User: The target is a Lactococcus acetyltransferase, of the group that includes ribosomal protein N-acetylases.

Target sequence: MVDINLVLAEHQTLETERLILRKLQLEDATEMFNYASNPEVVRYTSFEPHDSVETTKSTIANFFLPDGLNHWGIVEKTSGQLIGEIFLNIIKEKIVEFGWILNQNSWGKGYMPEAARCLFKLCFNELGIEVIQAEHLTENSKSGRVMEKLGMKHLGKVYSYFPKFKQPILTDYWAITKDEYTLLH

Starting binder: MDYIDLFKGKTKEEAKKIYFQMLDDFGVPLDEKKRENYFNFFWQVFKKETPKGNKRAILYALYLAFAGRLA

A model of the two together, with the target as the first chain:
């Protein structure tokens, strides 16, 4: 049986061609606020836009730092800028669900597929995960394209309920299995 | 409906029960330790920001448990 928390603790910093995936720090507050306060970025997420850098700093201090083994900030190597976040939830034994957010200025450059691919490898090769799932609001076609680039299969549309939207809202649901992932190699 | 109204006038224990029921109702896949941590963060913000009237900060803290559900 895999010690998931030990493996996550051993992979708090990961590197790709253009990106560093690492723990968020208090010093990230200003750059995180840039995307977390942007209505175009947060409209398809499950949380409200941040109203101040102080809100962002408090979130890092109270949420991301104390309980952040499965949460990575995405840093672009050349600029050193924090441009987004990617996170996973273990829903059941061997099944994870992904979520992500990316600064609007970083869209369209293939950054999110690059970051997610790194974590797919960790999940399937080290964490004993057998299925990766992801869900996006139907209107958020950009996330659907990321999921296509990752080789995920579109399973269908479901109504989901998140308190932010105050009504059932239609989402698209995607998945990839370890067997499907392995065939890509 | 403003979900923060559910917590007005509640003790910490009453609020925790309401918060955990919300997590259950929305199918949030958090283990017991994470449920406690997220509630404690929410409750700290609720107590600090309610006298200031800062509903957005409170709603943000309340909804944070749902942040890992959408891509």
């Amino acid at each position: 049986m895999v010690d998931i928390n030990l493996v996550l603790a051993e992979h708090q910093t990961l590197e790709t061609e253009r990106l560093i995936l690492r723990k968020l720090q208090l010093e990230d507050a200003t750059e995180m606020f840039n995307y977390a306060s942007n209505p175009e970025v947060v409209r398809y997420t499950s949380f409200e836009p941040h109203d101040s850098v102080e809100t962002t700093k408090s979130t890092i201090a109270n949420f991301f730092l104390p309980d952040g083994l499965n949460h990575w900030g995405i840093v672009e190597k050349t600029s050193g800028q924090l441009i987004g976040e990617i996170f996973l939830n273990i829903i059941k034994e061997k099944i994870v669900e992904f979520g992500w957010i990316l600064n609007q200025n970083s869209w369209g450059k293939g950054y999110m597929p690059e970051a997610a691919r790194c974590l797919f490898k960790l999940c399937f090769n080290e964490l004993g995960i057998e299925v990766i799932q992801a869900e996006h609001l139907t209107e958020n076609s950009k996330s659907g394209r990321v999921m296509e680039k990752l080789g995920m299969k579109h399973l269908g549309k479901v109504y989901s309920y998140f308190p932010k939207f105050k009504q059932p809202i239609l989402t698209d649901y995607w998945a990839i299995t370890k067997d499907e992932y392995t065939l890509l190699h | 409906m403003d979900y923060i109204d559910l917590f007005k006038g509640k003790t910490k224990e009453e609020a925790k029960k309401i918060y955990f029921q919300m997590l259950d109702d929305f199918g949030v896949p958090l283990d017991e330790k994470k449920r406690e941590n997220y509630f404690n963060f929410f409750w700290q913000v609720f107590k600090k920001e309610t006298p200031k009237g800062n509903k957005r900060a409170i709603l943000y803290a309340l909804y944070l448990a749902f942040a890992g559900r959408l891509a």

Advisor: Every structure and outcome here is predicted, and none comes from measurement.

User: Do the binder changes F26->M, F66->R and R69->Y together damage the interface?

Advisor: Yes, predicted binding suffers. Originally, F26 in helix 2 and F66 in helix 4 lie against the target's P163, and R69 in the tail meets its F162. The variant cannot be placed reliably, so the cause is unclear. The starting binder remains the working design.

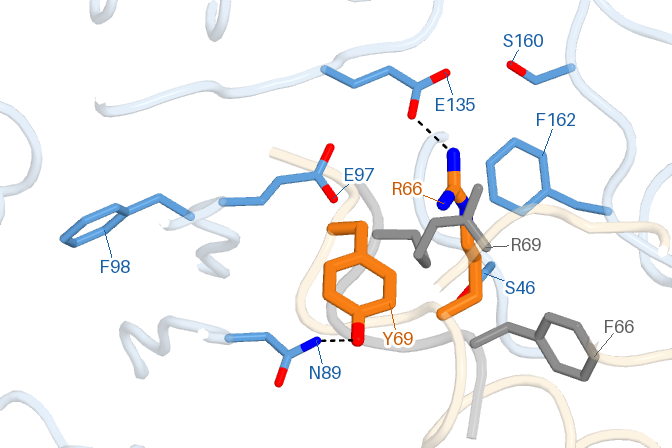
F66->R and R69->Y near target S46, E135 and F162, with old side chains gray, new ones orange and target residues blue. Here and below, any dashes link polar atoms that lie close in one sampled model; the text counts only contacts that most of the models share.

User: True or false: with A67->Y, just past helix 4, the binder binds less well than the working design.

Advisor: False; it is predicted to bind about as well. Alanine's backbone hydrogen bond to target S46 goes, while tyrosine reaches target F47, F64 and F87 and hydrogen-bonds to E85. Gains and losses may cancel, and the change is not kept.

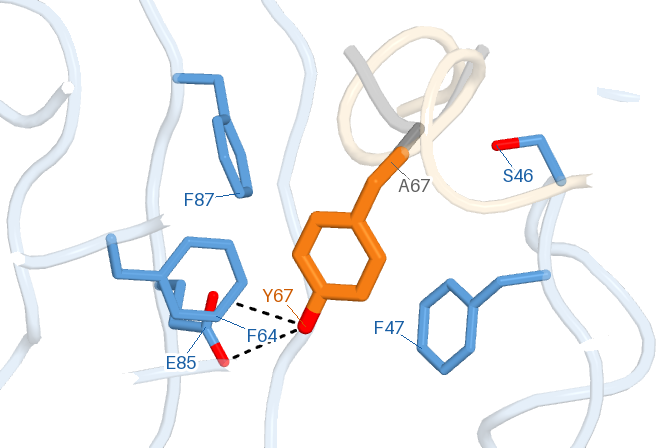
A67->Y beside target F47, F64, E85 and F87.

User: How does L70->I, in the tail, compare in affinity?

Advisor: It is predicted to fall short and is dropped. Leucine nestles among target T45, S46, E135, H136, L137 and F162. Isoleucine branches closer to the backbone and may fit poorly, but the variant's placement is too uncertain to tell.

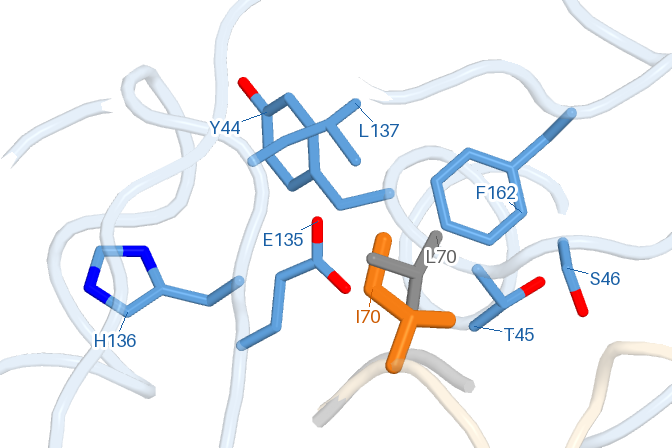
L70->I among target T45, E135, L137 and F162.

User: Is Y60->N, in helix 4, an improvement?

Advisor: Yes, a large predicted improvement, and it becomes the working design. Tyrosine lay against target F47, H50, T55 and T59; asparagine instead touches E48 and hydrogen-bonds to its backbone. Binder R56, L64 and A67 gain contacts with target E48, N62 and F63 respectively, suggesting that the smaller residue lets the helix settle better.

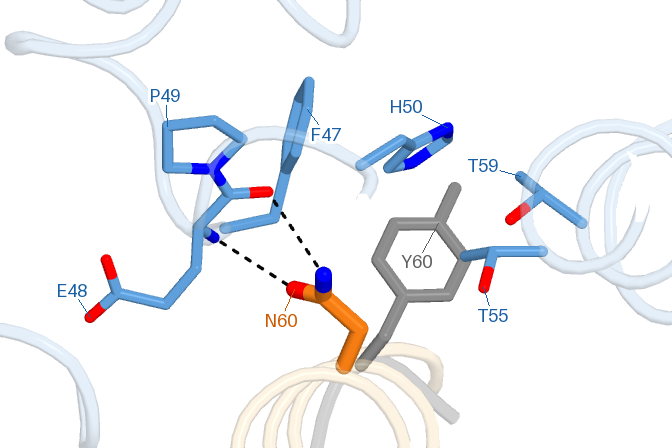
Y60->N near target F47, E48, H50 and T55.

User: Does F66->M harm the interface?

Advisor: Yes, binding likely suffers, so F66 stays. Methionine still touches target P163 and adds a backbone hydrogen bond to S46, but binder M22 loses its contact with P163. A flat ring probably suits that proline better than a flexible chain.

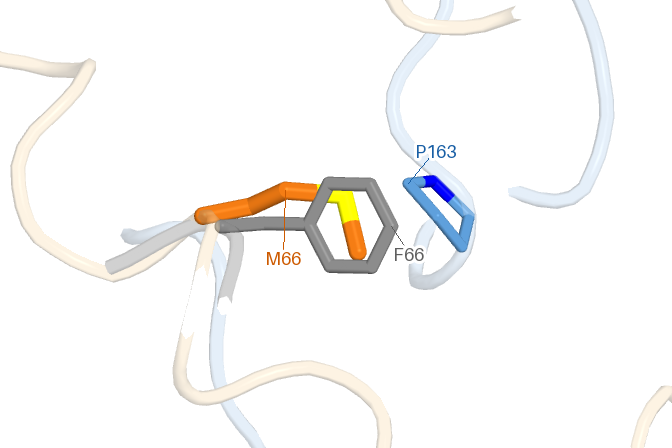
F66->M next to target P163.

User: True or false: A71->N, at the binder's last residue, weakens binding.

Advisor: True, in the prediction, and it is discarded. Alanine rests on target W100 while its backbone bonds to E135, N140 and S143. Asparagine adds hydrogen bonds to the target's backbone but loses the S143 bond, and backbone bonds from binder G68 to target N89 and L70 to target W100 disappear. The extra bulk may displace the tail.

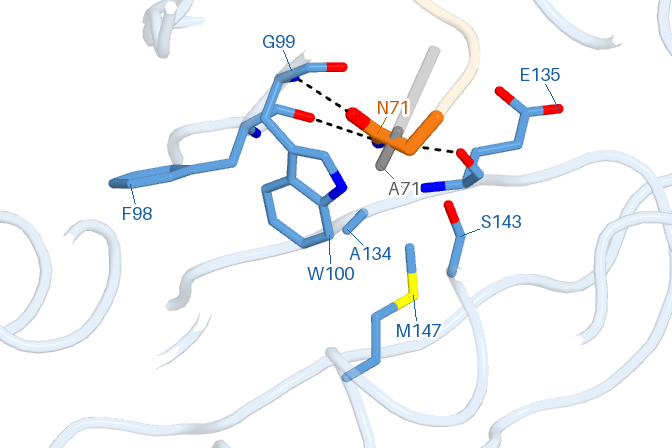
A71->N among target F98, W100, E135 and S143.

User: How does a variant with Y3->F, R56->Y and L70->I compare?

Advisor: Its predicted affinity falls far short, and none is kept. In helix 1, F3 lacks the hydroxyl that bonded to target Y161. In helix 4, Y56 loses arginine's bond to the target's P49 backbone, and I70 loses the backbone bond to target W100. Any of these could contribute.

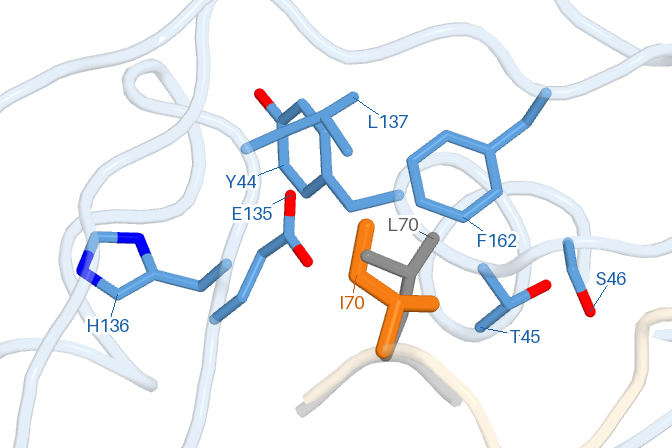
L70->I near target T45, E135, L137 and F162.

User: Is A71->I an improvement?

Advisor: No, it is a large predicted setback, so alanine stays. Isoleucine reaches target G99 and M147, but the bond to S143 goes, as do binder L70's links to target T45 and W100. Polar and nonpolar replacements both do worse, which points to limited room.

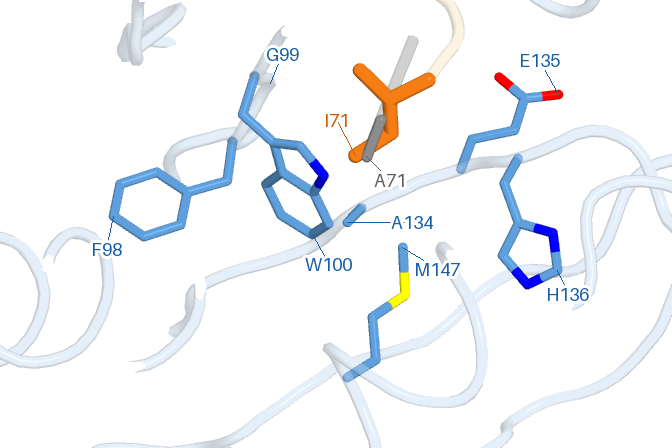
A71->I beside target G99, W100 and M147.

User: Do M22->L, P51->K and N60->Y damage the interface?

Advisor: Yes, predicted binding suffers greatly, and all are dropped. L22 in helix 2 loses methionine's contact with target P163, while position 51 in helix 3 has no lasting target contact either way. Tyrosine returns to target F47 and H50, giving up the E48 bond. Undoing that earlier gain is a plausible cause, though this step does not isolate it.

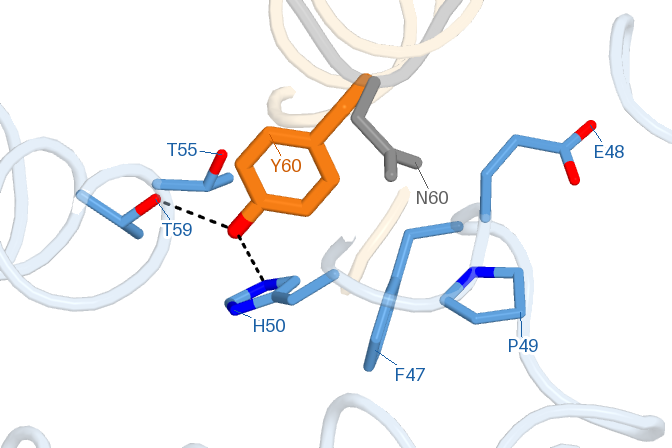
N60->Y near target F47, E48, H50 and T59.

User: True or false: with L70->Y, the binder no longer binds as well.

Advisor: True; it is predicted to bind far less well, so leucine stays. Tyrosine gains a hydrogen bond to target S160 but loses the T45 contact and the backbone bond to W100. Like isoleucine, it may be the wrong shape to hold the tail in place.

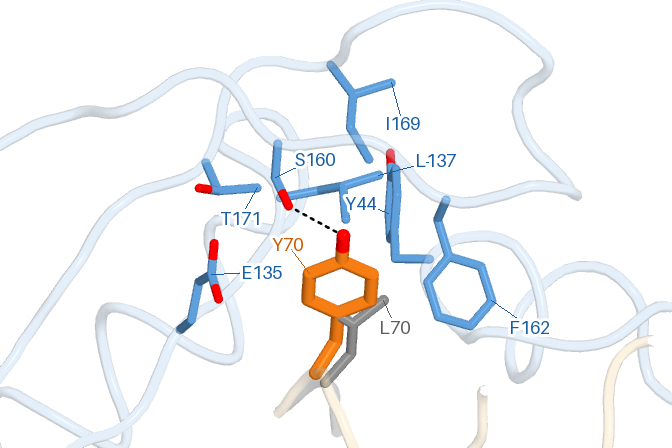
L70->Y among target E135, L137, S160 and F162.

User: Where do R56->M, N60->R and A67->P together leave affinity?

Advisor: Far below the working design, by prediction, so they are set aside. R60 forms a salt bridge with target D51, but the bonds from positions 56 and 60 to the target's P49 and E48 backbone vanish. P67 touches target F63 as alanine did. The bridge may not repay those losses, though the three effects cannot be separated.

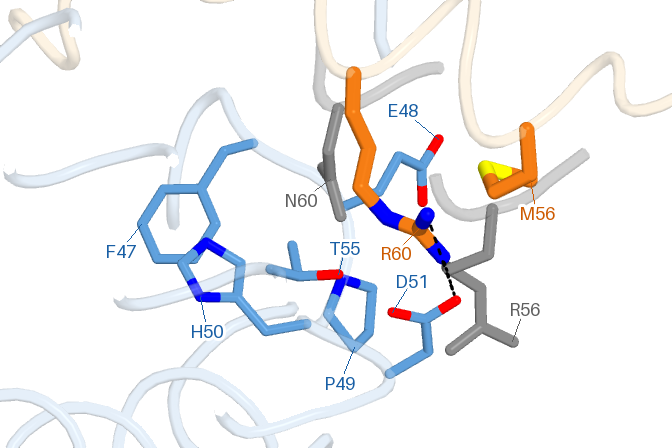
N60->R and R56->M near target E48, P49 and D51.

User: Is K48->Y, in helix 3, an improvement?

Advisor: No, predicted binding is weaker, and lysine stays. It forms a salt bridge with target E54, whereas uncharged tyrosine finds no lasting partner. Losing that charge pair probably explains the decline.

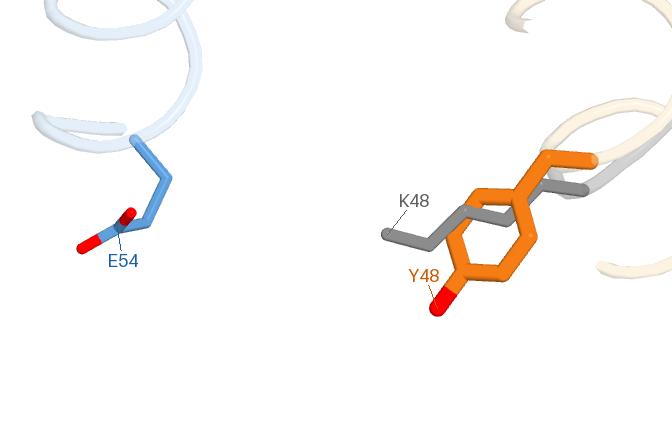
K48->Y beside target E54.

User: Does N37->H, also in helix 3, hurt the interface?

Advisor: No, it likely benefits binding and joins the working design. Asparagine had no consistent target contact. Histidine leans on target N62 and hydrogen-bonds to its backbone, so its slightly longer reach seems to supply a new anchor.

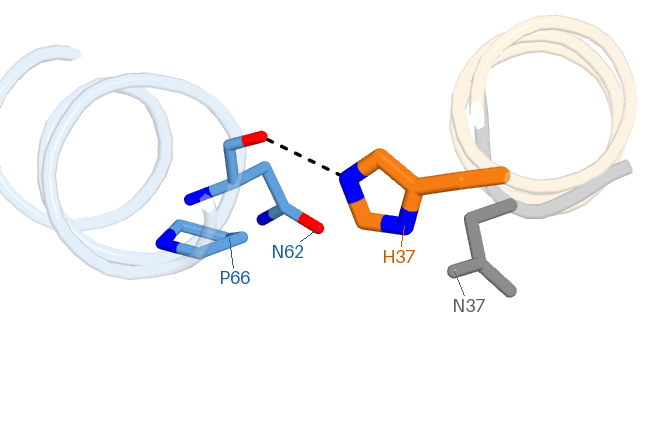
N37->H near target N62 and P66.

User: True or false: M22->L, N60->R and F66->W together weaken binding.

Advisor: True, by a wide predicted margin, and none is carried forward. Position 22 is now away from the target with either residue. W66 keeps target P163 and gains a backbone bond to S46, but loses F162. R60 again trades the E48 bond for a D51 salt bridge. That recurring trade is suspect, though never tested alone.

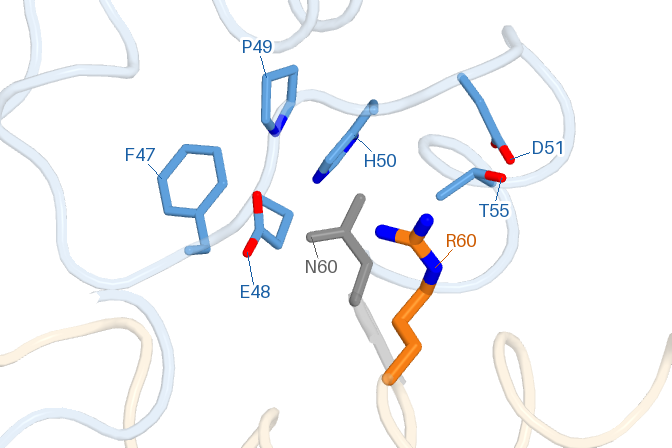
N60->R near target E48, D51 and T55.

User: How does the variant with A57->K, F66->W and A67->Y compare?

Advisor: It is predicted to outperform the working design, and all three are kept. In helix 4, K57 bridges to target D51 where alanine made no lasting contact, and N60 keeps its bond. W66 retains target F162 and P163 and adds a backbone bond to S46. Y67 extends beyond target F63 to F47, T59, F64, F87 and I101, and hydrogen-bonds to E85. Tyrosine was neutral here earlier and may benefit from space vacated by Y60, but no single change can take the credit.

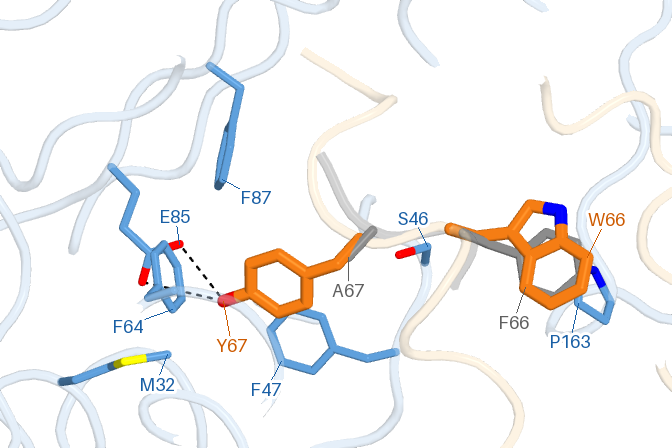
A67->Y and F66->W among target F47, F64, E85, F87 and P163.

User: Which design is best overall, and what does this target want?

Advisor: That last variant, which is predicted to bind far better than the start: MDYIDLFKGKTKEEAKKIYFQMLDDFGVPLDEKKREHYFNFFWQVFKKETPKGNKRKILNALYLAWYGRLA

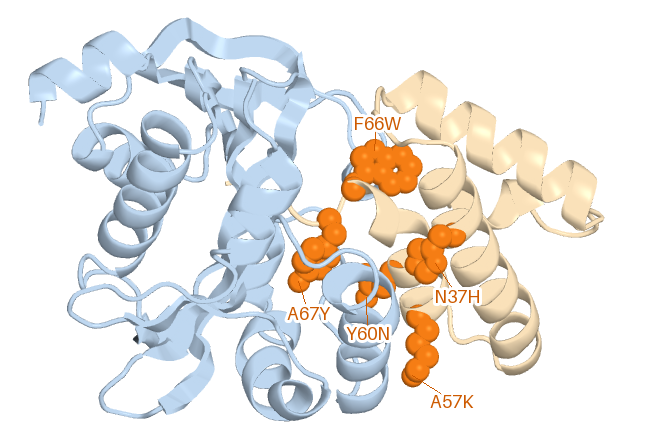
The final complex, with the target pale blue, the binder pale orange and side chains that differ from the start as orange spheres.

The predictions favor leucine at binder position 70 and a small alanine at 71, with the tail's backbone bonded to target W100 and E135. They favor a compact asparagine at 60 for the target's E48 backbone, histidine at 37 for its N62, and lysine at 48 for its E54. Aromatic rings at binder positions 3, 26 and 66 cover the target's loop from Y161 to P163. R56, K57 and Y67 also fit the best design, though their separate benefits are unproven.

The predictions argue against larger residues at 71, isoleucine or tyrosine at 70, methionine at 66, tyrosine at 60 and probably arginine there too. New side-chain contacts tend not to pay when they cost the bonds to the target's backbone.